# Reading the Contact Surface Between a Nanobody and Prophage pi2 Protein 38

## The target and its site

The target is Prophage pi2 protein 38 from Clostridia, a protein encoded by viral DNA carried in a bacterial genome. The sequence used here may be only one domain of it.

Target sequence: MTQPEFYNLIQSAGYPVVYHSFKASEEDPTKPPYIIYLITGSNNIGADNKVKVKINKYRVELYTSKKDLEAEQSLENVFDNASIFYDKVEVYIDTESMLQIIYEVEI

The site combines three kinds of surface. Helices supply Q3, P4, Y7, N8, Q11, S12, A13, E70 and S74. Strands supply V17, V18 and Y37. Loops supply G14, Y15, P16, F22, E27, D28, P29 and T30. It therefore offers greasy and aromatic patches, polar side chains, and acidic residues at E27, D28 and E70.

The binder is a nanobody, a single antibody domain that reaches its target mainly through three loops: CDR1, CDR2 and CDR3. Numbering is sequential along each chain.

Starting nanobody: QVQLVESGGGLVQVGGSLRLSCVVSGSDFSTSYVGWYRQAPGKRREMVADIASNGKINYAGSVKGRFTISRDNAKKTSYLQMNNVKPEDTGVYYCRLLYMENYWGQGTQVTVSS

A model of the two together, with the target as the first chain:
């Protein structure tokens, strides 16, 4: 799935989506819940010394001000309805007083 | 190039109304998050209202019931209707577009006078 296609998919969860491509020097006034995503690499399927299927690795981070099952469910429904496998990790960010839900997706 | 041009700012009396416009070029506006933010002198830029790509609308508590955000996809334009304005609404109002990247307009000044 191309980056534009993936962006369109995850923004359908109904929260702001920002690409995490820049240093923290740029202040973003976006309030939780919001989604940050980035491309972390590729895991392409090859044959005959060529790329046959292009697969991107996406890291999708959902930020919430407290545990927010509705926000998690909204994003997970997007993945489930698209038949996308994901791994999930939850992290609390003490310095921001925010919950970070990290989804690892290969598509 | 994505460009955002705000207009409609100016001087307005307390309790009055003003309509801001943001014309977007160079982007697929219909699938984008669009938002209105404001910045008073010496303060951080804050969200006023936004529309997610799925049409969900949110307002800051301080403007809820007084301001209305809308979009016209055919004209690639977002509107912020400001009713019953207060002195606290004074500031520079910025249009924001989120599609793949974060885009800001140059801002339009709104000044509420008594």

Structures and outcomes alike are computed, not measured: the effect of each replacement is inferred from how well a structure-prediction model rates the resulting interface. The template is the best design so far, and each mutant is compared with it.

## Where CDR2 and CDR3 meet the helix

What happens if S53 in CDR2 becomes Y and L98 in CDR3 becomes F? In the template, S53 hydrogen-bonds to the backbone of target Q11 and rests against that residue. L98 forms a backbone hydrogen bond to target Y7 and sits against target P16 and V18.

Prediction: the S53Y, L98F mutant is far less likely to bind, so the template stays. The model places neither new side chain with confidence. Both replacements add an aromatic ring, and the likely trouble is bulk, though the pair cannot say which one matters more.

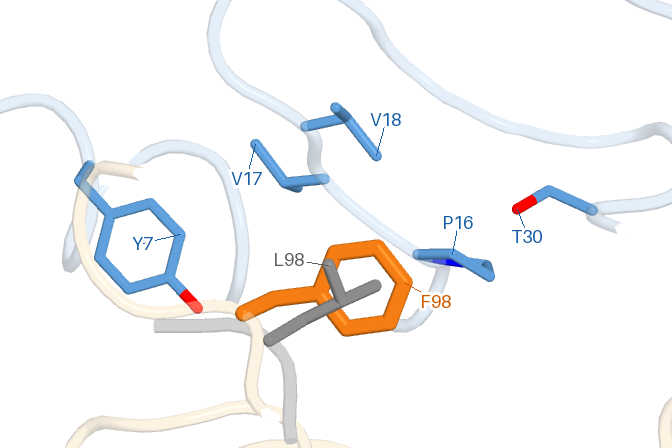
Close-up of L98F, with the old side chain gray, the new one orange and target residues including Y7, P16 and V18 blue. Only one of the repeated predictions is pictured each time, with dashes for its possible hydrogen bonds; the text follows the consensus of the predictions, so the two can differ.

Would S53 do better as D, with its CDR1 neighbor S32 changed to I? S53 has the Q11 contacts just described, while S32 only grazes the same target residue.

Prediction: S32I, S53D is strongly disfavored by the calculation, and the template is unchanged. Neither residue settles into a trusted position. D is small like S but carries a negative charge, which may not suit this spot; the change at S32 could also contribute.

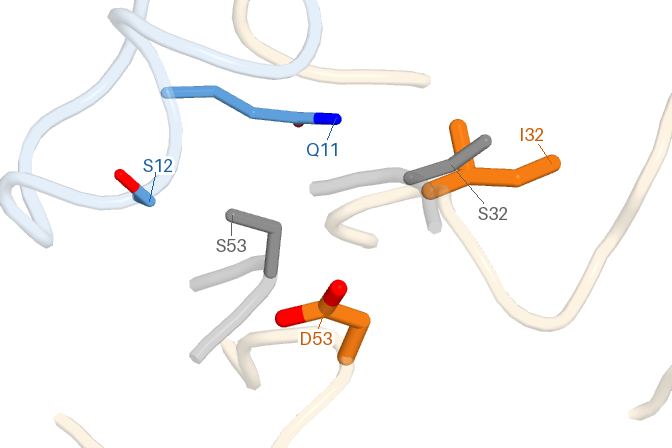
Close-up of S53D and S32I, laid onto the earlier design's pose, with target Q11 and S12.

Now consider two other CDR3 positions. Can R96 become Y while Y99 becomes N? R96 makes a salt bridge with target D28 and a hydrogen bond to target T30. Y99 lies against target Y7 and N8 and hydrogen-bonds to N8.

Prediction: binding is weaker for R96Y, Y99N, and the template holds. No dependable contacts can be read for either new residue. Y lacks the positive charge that R offers D28, which is a plausible reason, but the two replacements are not separated.

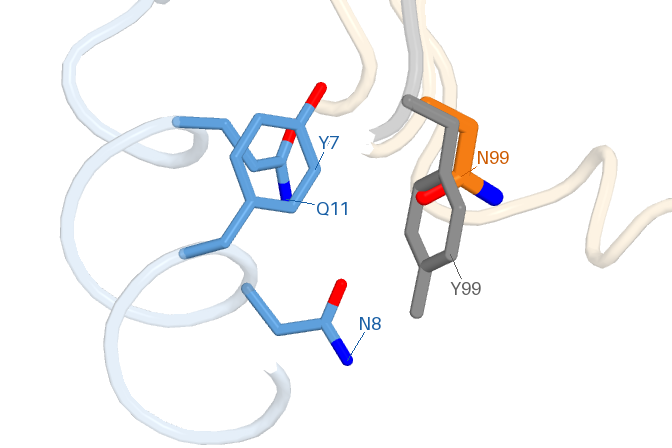
Close-up of Y99N, with target Y7, N8 and Q11.

What if R96 becomes T instead, and M100 becomes F? R96 has the same D28 and T30 contacts. M100, also in CDR3, nestles against target Q3, P4 and Y7.

Prediction: a large loss for R96T, M100F, which leaves the template in place. The model is unsure where both side chains go. T, like Y, cannot supply a positive charge for D28, so the lost charge may again matter; F at position 100 may share the blame.

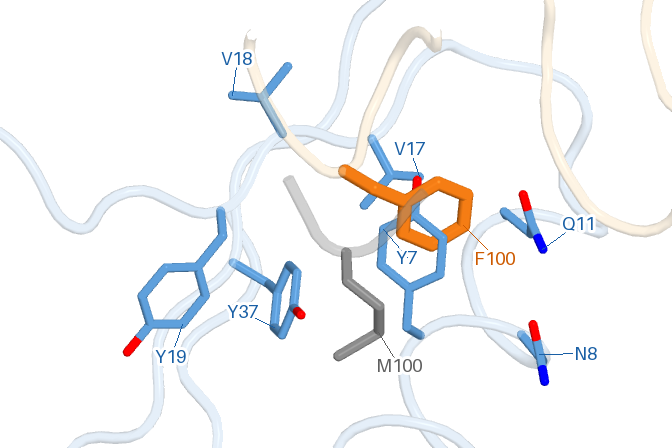
Close-up of M100F, laid onto the earlier design's pose, with target residues including Y7, V17, V18 and Y37.

Back in CDR2, what does a single replacement, S53P, do? S53 still offers its hydrogen bond to the backbone of target Q11 and its close contact with that residue.

Prediction: the S53P mutant is much less likely to bind, and the template remains. P53 has no reliably modelled contacts. This replacement stands alone, so the loss belongs to it. P has no side-chain hydroxyl to replace the one S uses, which is the likeliest simple explanation.

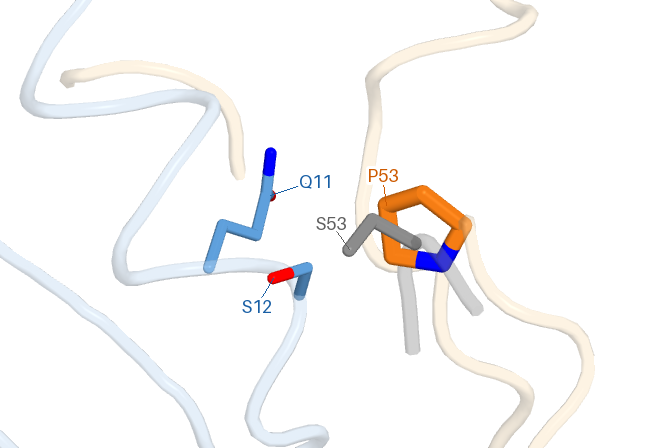
Close-up of S53P, with target Q11 and S12.

## Position 98 and its CDR2 neighbor

How does L98 compare with I, a side chain of the same size but different shape? L98 contributes the backbone hydrogen bond to target Y7 and greasy contact with target P16 and V18.

Prediction: L98I is more likely to bind, and it becomes the template. I98 keeps the backbone hydrogen bond to Y7, but the contacts with P16 and V18 are no longer listed. Elsewhere, T31 loses its backbone hydrogen bond to Q11, S53 loses its packing on Q11, and Y99 loses its packing on N8. The contacts do not explain the gain.

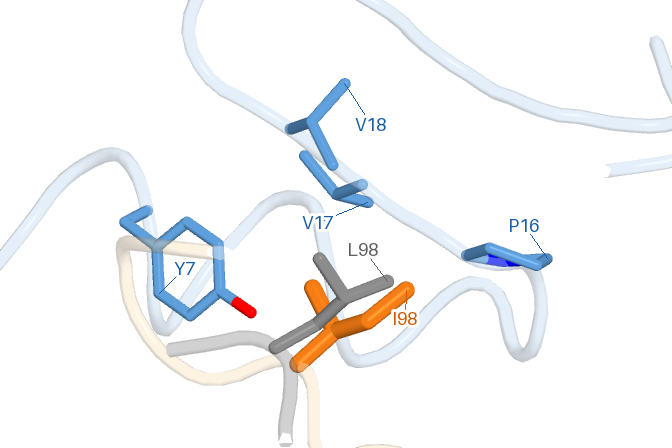
Close-up of L98I, with target Y7, P16, V17 and V18.

With I98 in place, can S53 become R? In this template S53 hydrogen-bonds to target Q11.

Prediction: S53R is disfavored by a wide margin, so the I98 template is kept. The new side chain has no settled placement. R is much larger than S and positively charged, and a position that S fills with a small, neutral, polar group may tolerate neither property.

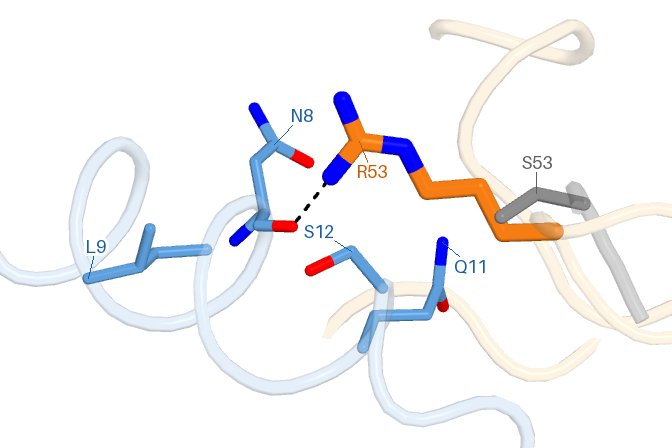
Close-up of S53R, with target N8, L9, Q11 and S12.

## The CDR2 edge beside E70

What follows when K56 in CDR2 becomes R and Y99 in CDR3 becomes Q? K56 has only slight contact with target G14, Y15 and E70. Y99 lies against target Y7.

Prediction: stronger binding for K56R, Y99Q, which becomes the new template. R56 now sits against G14 and Y15, hydrogen-bonds to Y15 and S74, and forms a salt bridge with E70. Q99 keeps its contact with Y7 and adds a hydrogen bond to N8. The opposite charges of R56 and E70 offer a likely reason, but the gain belongs to the pair.

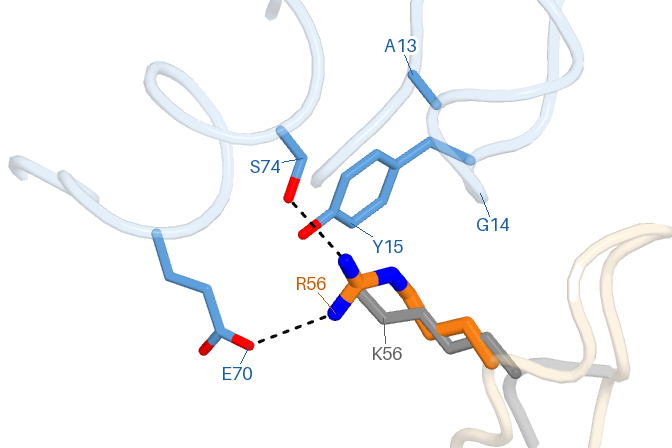
Close-up of K56R, with target A13, G14, Y15, E70 and S74.

Is any positive charge enough at position 96? Here R96 becomes K and E101, also in CDR3, becomes D. R96 bridges to target D28 and hydrogen-bonds to target T30, while E101 has no steady target contact.

Prediction: the R96K, E101D mutant is less likely to bind, and the template stays. K96 retains both the salt bridge and the hydrogen bond. T31 gains a backbone hydrogen bond to Y7 and packing on Q11. Against that, R44 loses a hydrogen bond to the backbone of E26, N54 loses one to the backbone of S12, and R56 loses its packing on G14. Those distant losses may account for the drop, which cannot be assigned to either replacement.

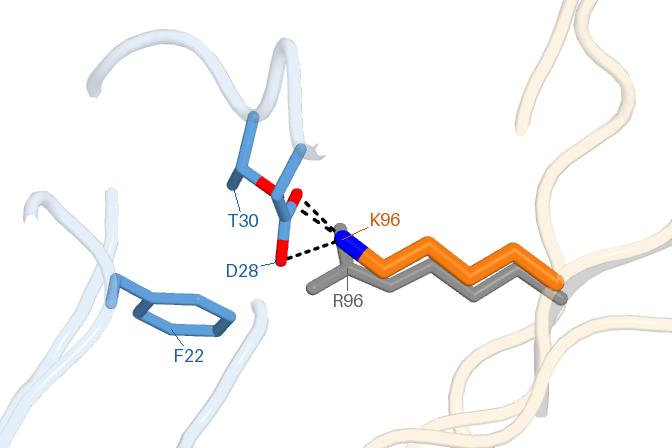
Close-up of R96K, with target F22, D28 and T30.

Could an aromatic ring serve at position 56? R56 becomes W, and M100 becomes L. R56 touches target G14 and Y15, hydrogen-bonds to Y15 and S74, and pairs with E70. M100 rests against target P4 and Y7.

Prediction: R56W, M100L shows a large loss, and the template is retained. Neither replacement yields a pose worth trusting. W is uncharged and cannot form R56's salt bridge with E70, a plausible cause, although L100 may also contribute.

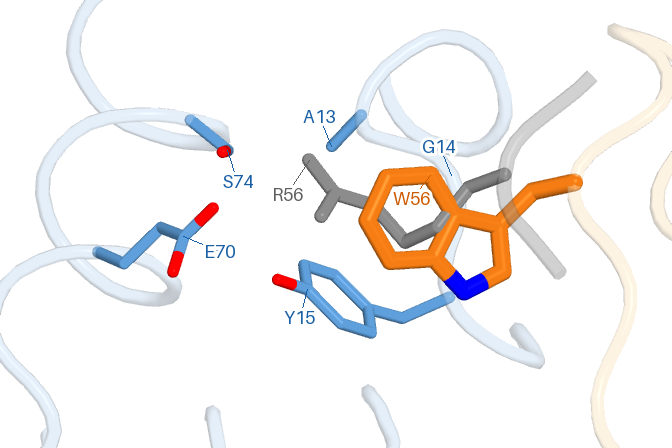
Close-up of R56W, with target A13, G14, Y15, E70 and S74.

## CDR2 and CDR3 together

Does S53R fare differently when N102 in CDR3 becomes Q? S53 hydrogen-bonds to target Q11, and N102 has no steady contact with the target.

Prediction: far weaker binding for S53R, N102Q; the template does not change. This time R53 is placed against Q11, Q102 grazes target D28, and T31 gains a backbone hydrogen bond to Q11. Yet Q99 loses both its packing on Y7 and its hydrogen bond to N8. The large, charged R may disturb the neighboring contacts, though N102Q is present too.

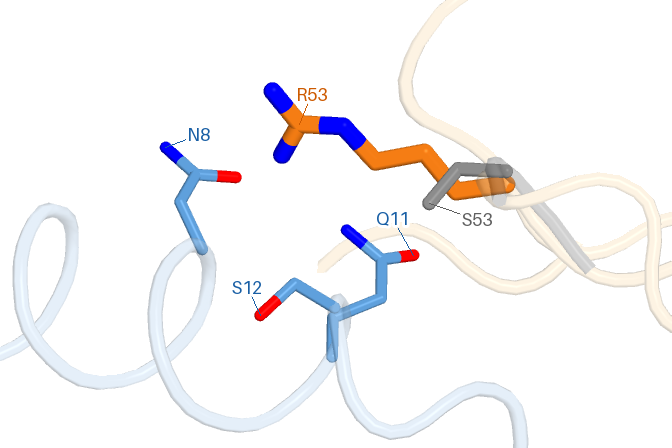
Close-up of S53R, with target N8, Q11 and S12.

What if CDR1 changes as well, with Y33 becoming R and S53 becoming Y? Y33 lies against target P16, and S53 makes its hydrogen bond to target Q11.

Prediction: the calculation strongly disfavors Y33R, S53Y, leaving the template as it was. Both new side chains are poorly defined. R33 trades an aromatic ring for a charge beside P16, while Y53 brings bulk to a small position. Either could plausibly hurt.

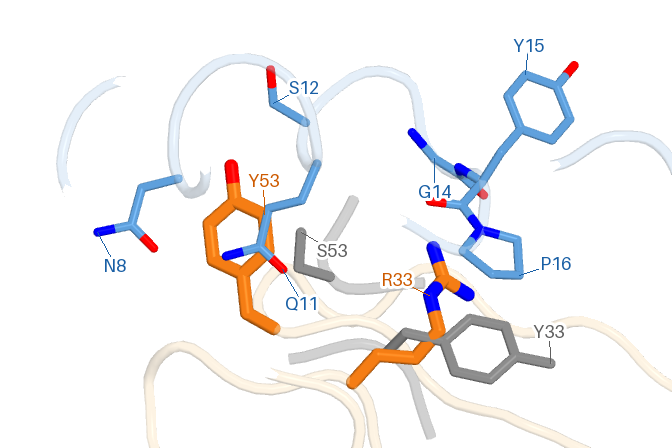
Close-up of Y33R and S53Y, with target residues including Q11, G14, Y15 and P16.

At the tip of CDR3, can M100 shrink to A while E101 grows to W? M100 fills space against target P4 and Y7; E101 has no steady target contact.

Prediction: M100A, E101W is far less likely to bind, so the template carries on. The model does not commit to a position for either residue. A is too short to replace much of M's greasy surface, which may cost contact, but the bulky W101 is an equally open suspect.

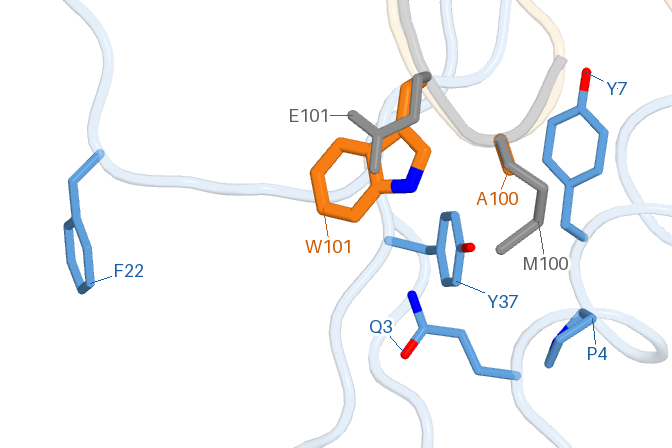
Close-up of M100A and E101W, with target residues including Q3, P4, Y7 and F22.

Can S53 take a purely greasy ring? It becomes F, while S32 in CDR1 becomes D. S53 hydrogen-bonds to target Q11, and S32 only brushes it.

Prediction: a large loss for S32D, S53F, with no change of template. Neither side chain has a dependable placement. F is bulky and cannot hydrogen-bond through its side chain, so it lacks both features S offers; the new charge at position 32 remains a confounder.

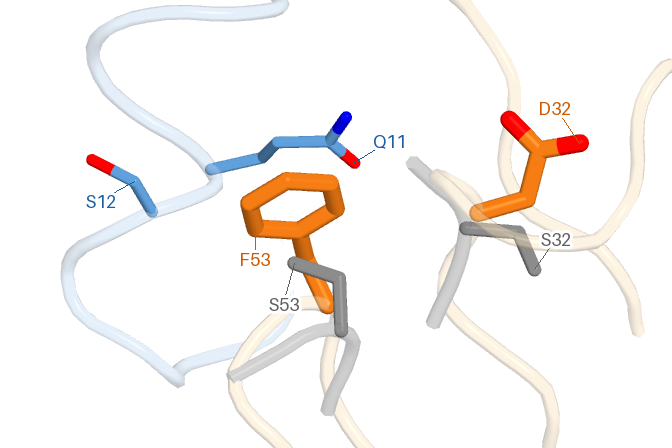
Close-up of S53F and S32D, with target Q11 and S12.

What if A52 in CDR2 becomes L while R56 becomes W? A52 fits against target G14. R56 keeps its contacts with G14, Y15, S74 and E70.

Prediction: binding is much weaker for A52L, R56W, and the template survives. No firm contacts emerge at either position. The loss of positive charge opposite E70 is again a reasonable inference, with the added bulk of L52 as a second possibility.

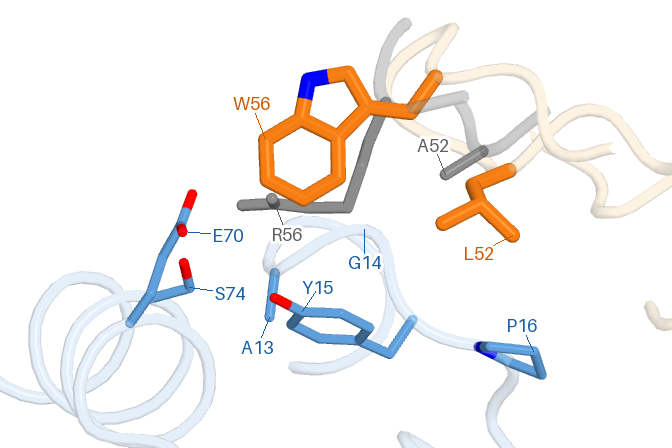
Close-up of R56W and A52L, with target residues including G14, Y15, E70 and S74.

Does a residue that makes no steady target contact matter? E101 alone becomes P.

Prediction: E101P is far less likely to bind, and the template stands. The CDR3 pose is no longer reliable at this position. Lost target contact cannot be the reason, since E101 had none. P restricts the backbone, so it may disturb the shape of the loop.

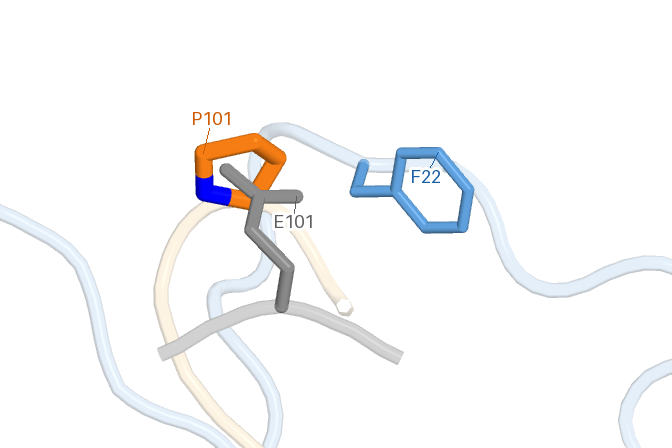
Close-up of E101P, with target F22.

## CDR1 over Q11

What do T31N in CDR1 and N102D in CDR3 do together? T31 makes only light contact with target Y7, N8 and Q11, and N102 has no steady target contact.

Prediction: T31N, N102D is favored by the calculation and becomes the template. N31 gains a hydrogen bond to Q11, and D102 comes lightly against target F22. R44 loses its hydrogen bond to the backbone of E26, and R56 loses its packing on G14. The polar side chain of N31 meeting polar Q11 may help, but the two replacements are not separated.

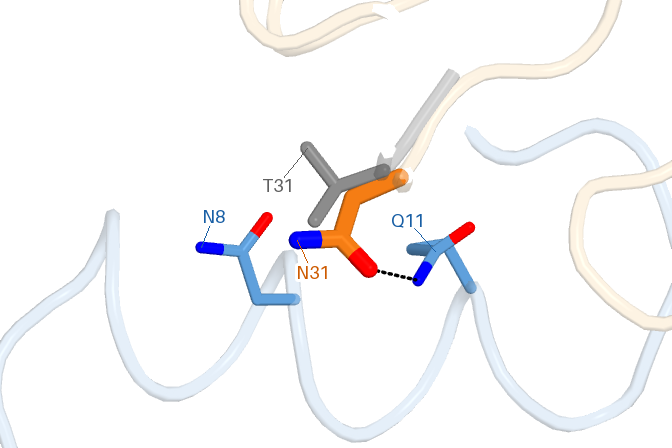
Close-up of T31N, with target N8 and Q11.

## The whole interface

The T31N, N102D mutant is the best design overall. It also carries L98I, K56R and Y99Q, and the model rates it far more likely to bind than the starting nanobody, with moderate confidence in its interface.

Best design: QVQLVESGGGLVQVGGSLRLSCVVSGSDFSNSYVGWYRQAPGKRREMVADIASNGRINYAGSVKGRFTISRDNAKKTSYLQMNNVKPEDTGVYYCRLIQMEDYWGQGTQVTVSS

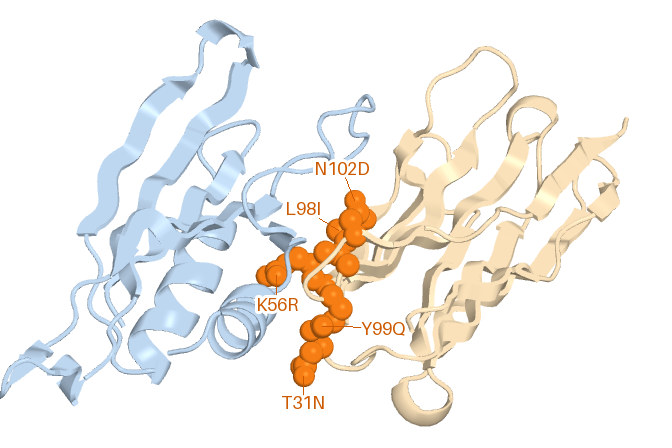
The whole final complex, target pale blue and binder pale orange, with side chains that differ from the start shown as orange spheres.

## What this target wants from a binder

Near target Q11, the predictions favor a small, neutral, polar residue at binder position 53. P and R each fail there alone, and Y, D and F fare badly in company. N at position 31 adds a predicted hydrogen bond to Q11, but its benefit was seen only alongside D102.

Acidic target residues favor positive partners. R56 faces E70, and R96 faces D28. R56 arrived with Q99, so its share of the gain is uncertain, while W56 appeared only in losing pairs. At position 96, Y and T lost ground with partners. K kept the contacts yet also scored lower, beside E101D, so charge alone may not suffice.

Around target Y7, the predictions favor I98 over L98, a clean comparison, while F98 was tested only with S53Y. Q99 is favored alongside R56. M100 provides greasy contact with P4 and Y7; F, L and A were all disfavored there, but never alone.

Y33 against P16 and A52 against G14 are best kept, though each was tested only in a pair. Position 101 deserves care despite lacking steady target contact, because P alone is strongly disfavored. Framework residues Y37 and W104, both against P29, and R44, paired with E27, also support the modelled interface, but no replacement tested them.

Overall, the predictions favor small polar groups over Q11, positive charge opposite E70 and D28, and compact greasy side chains near Y7 and V18. They advise against bulk or charge at position 53 and against P in either position where it was tried, 53 or 101.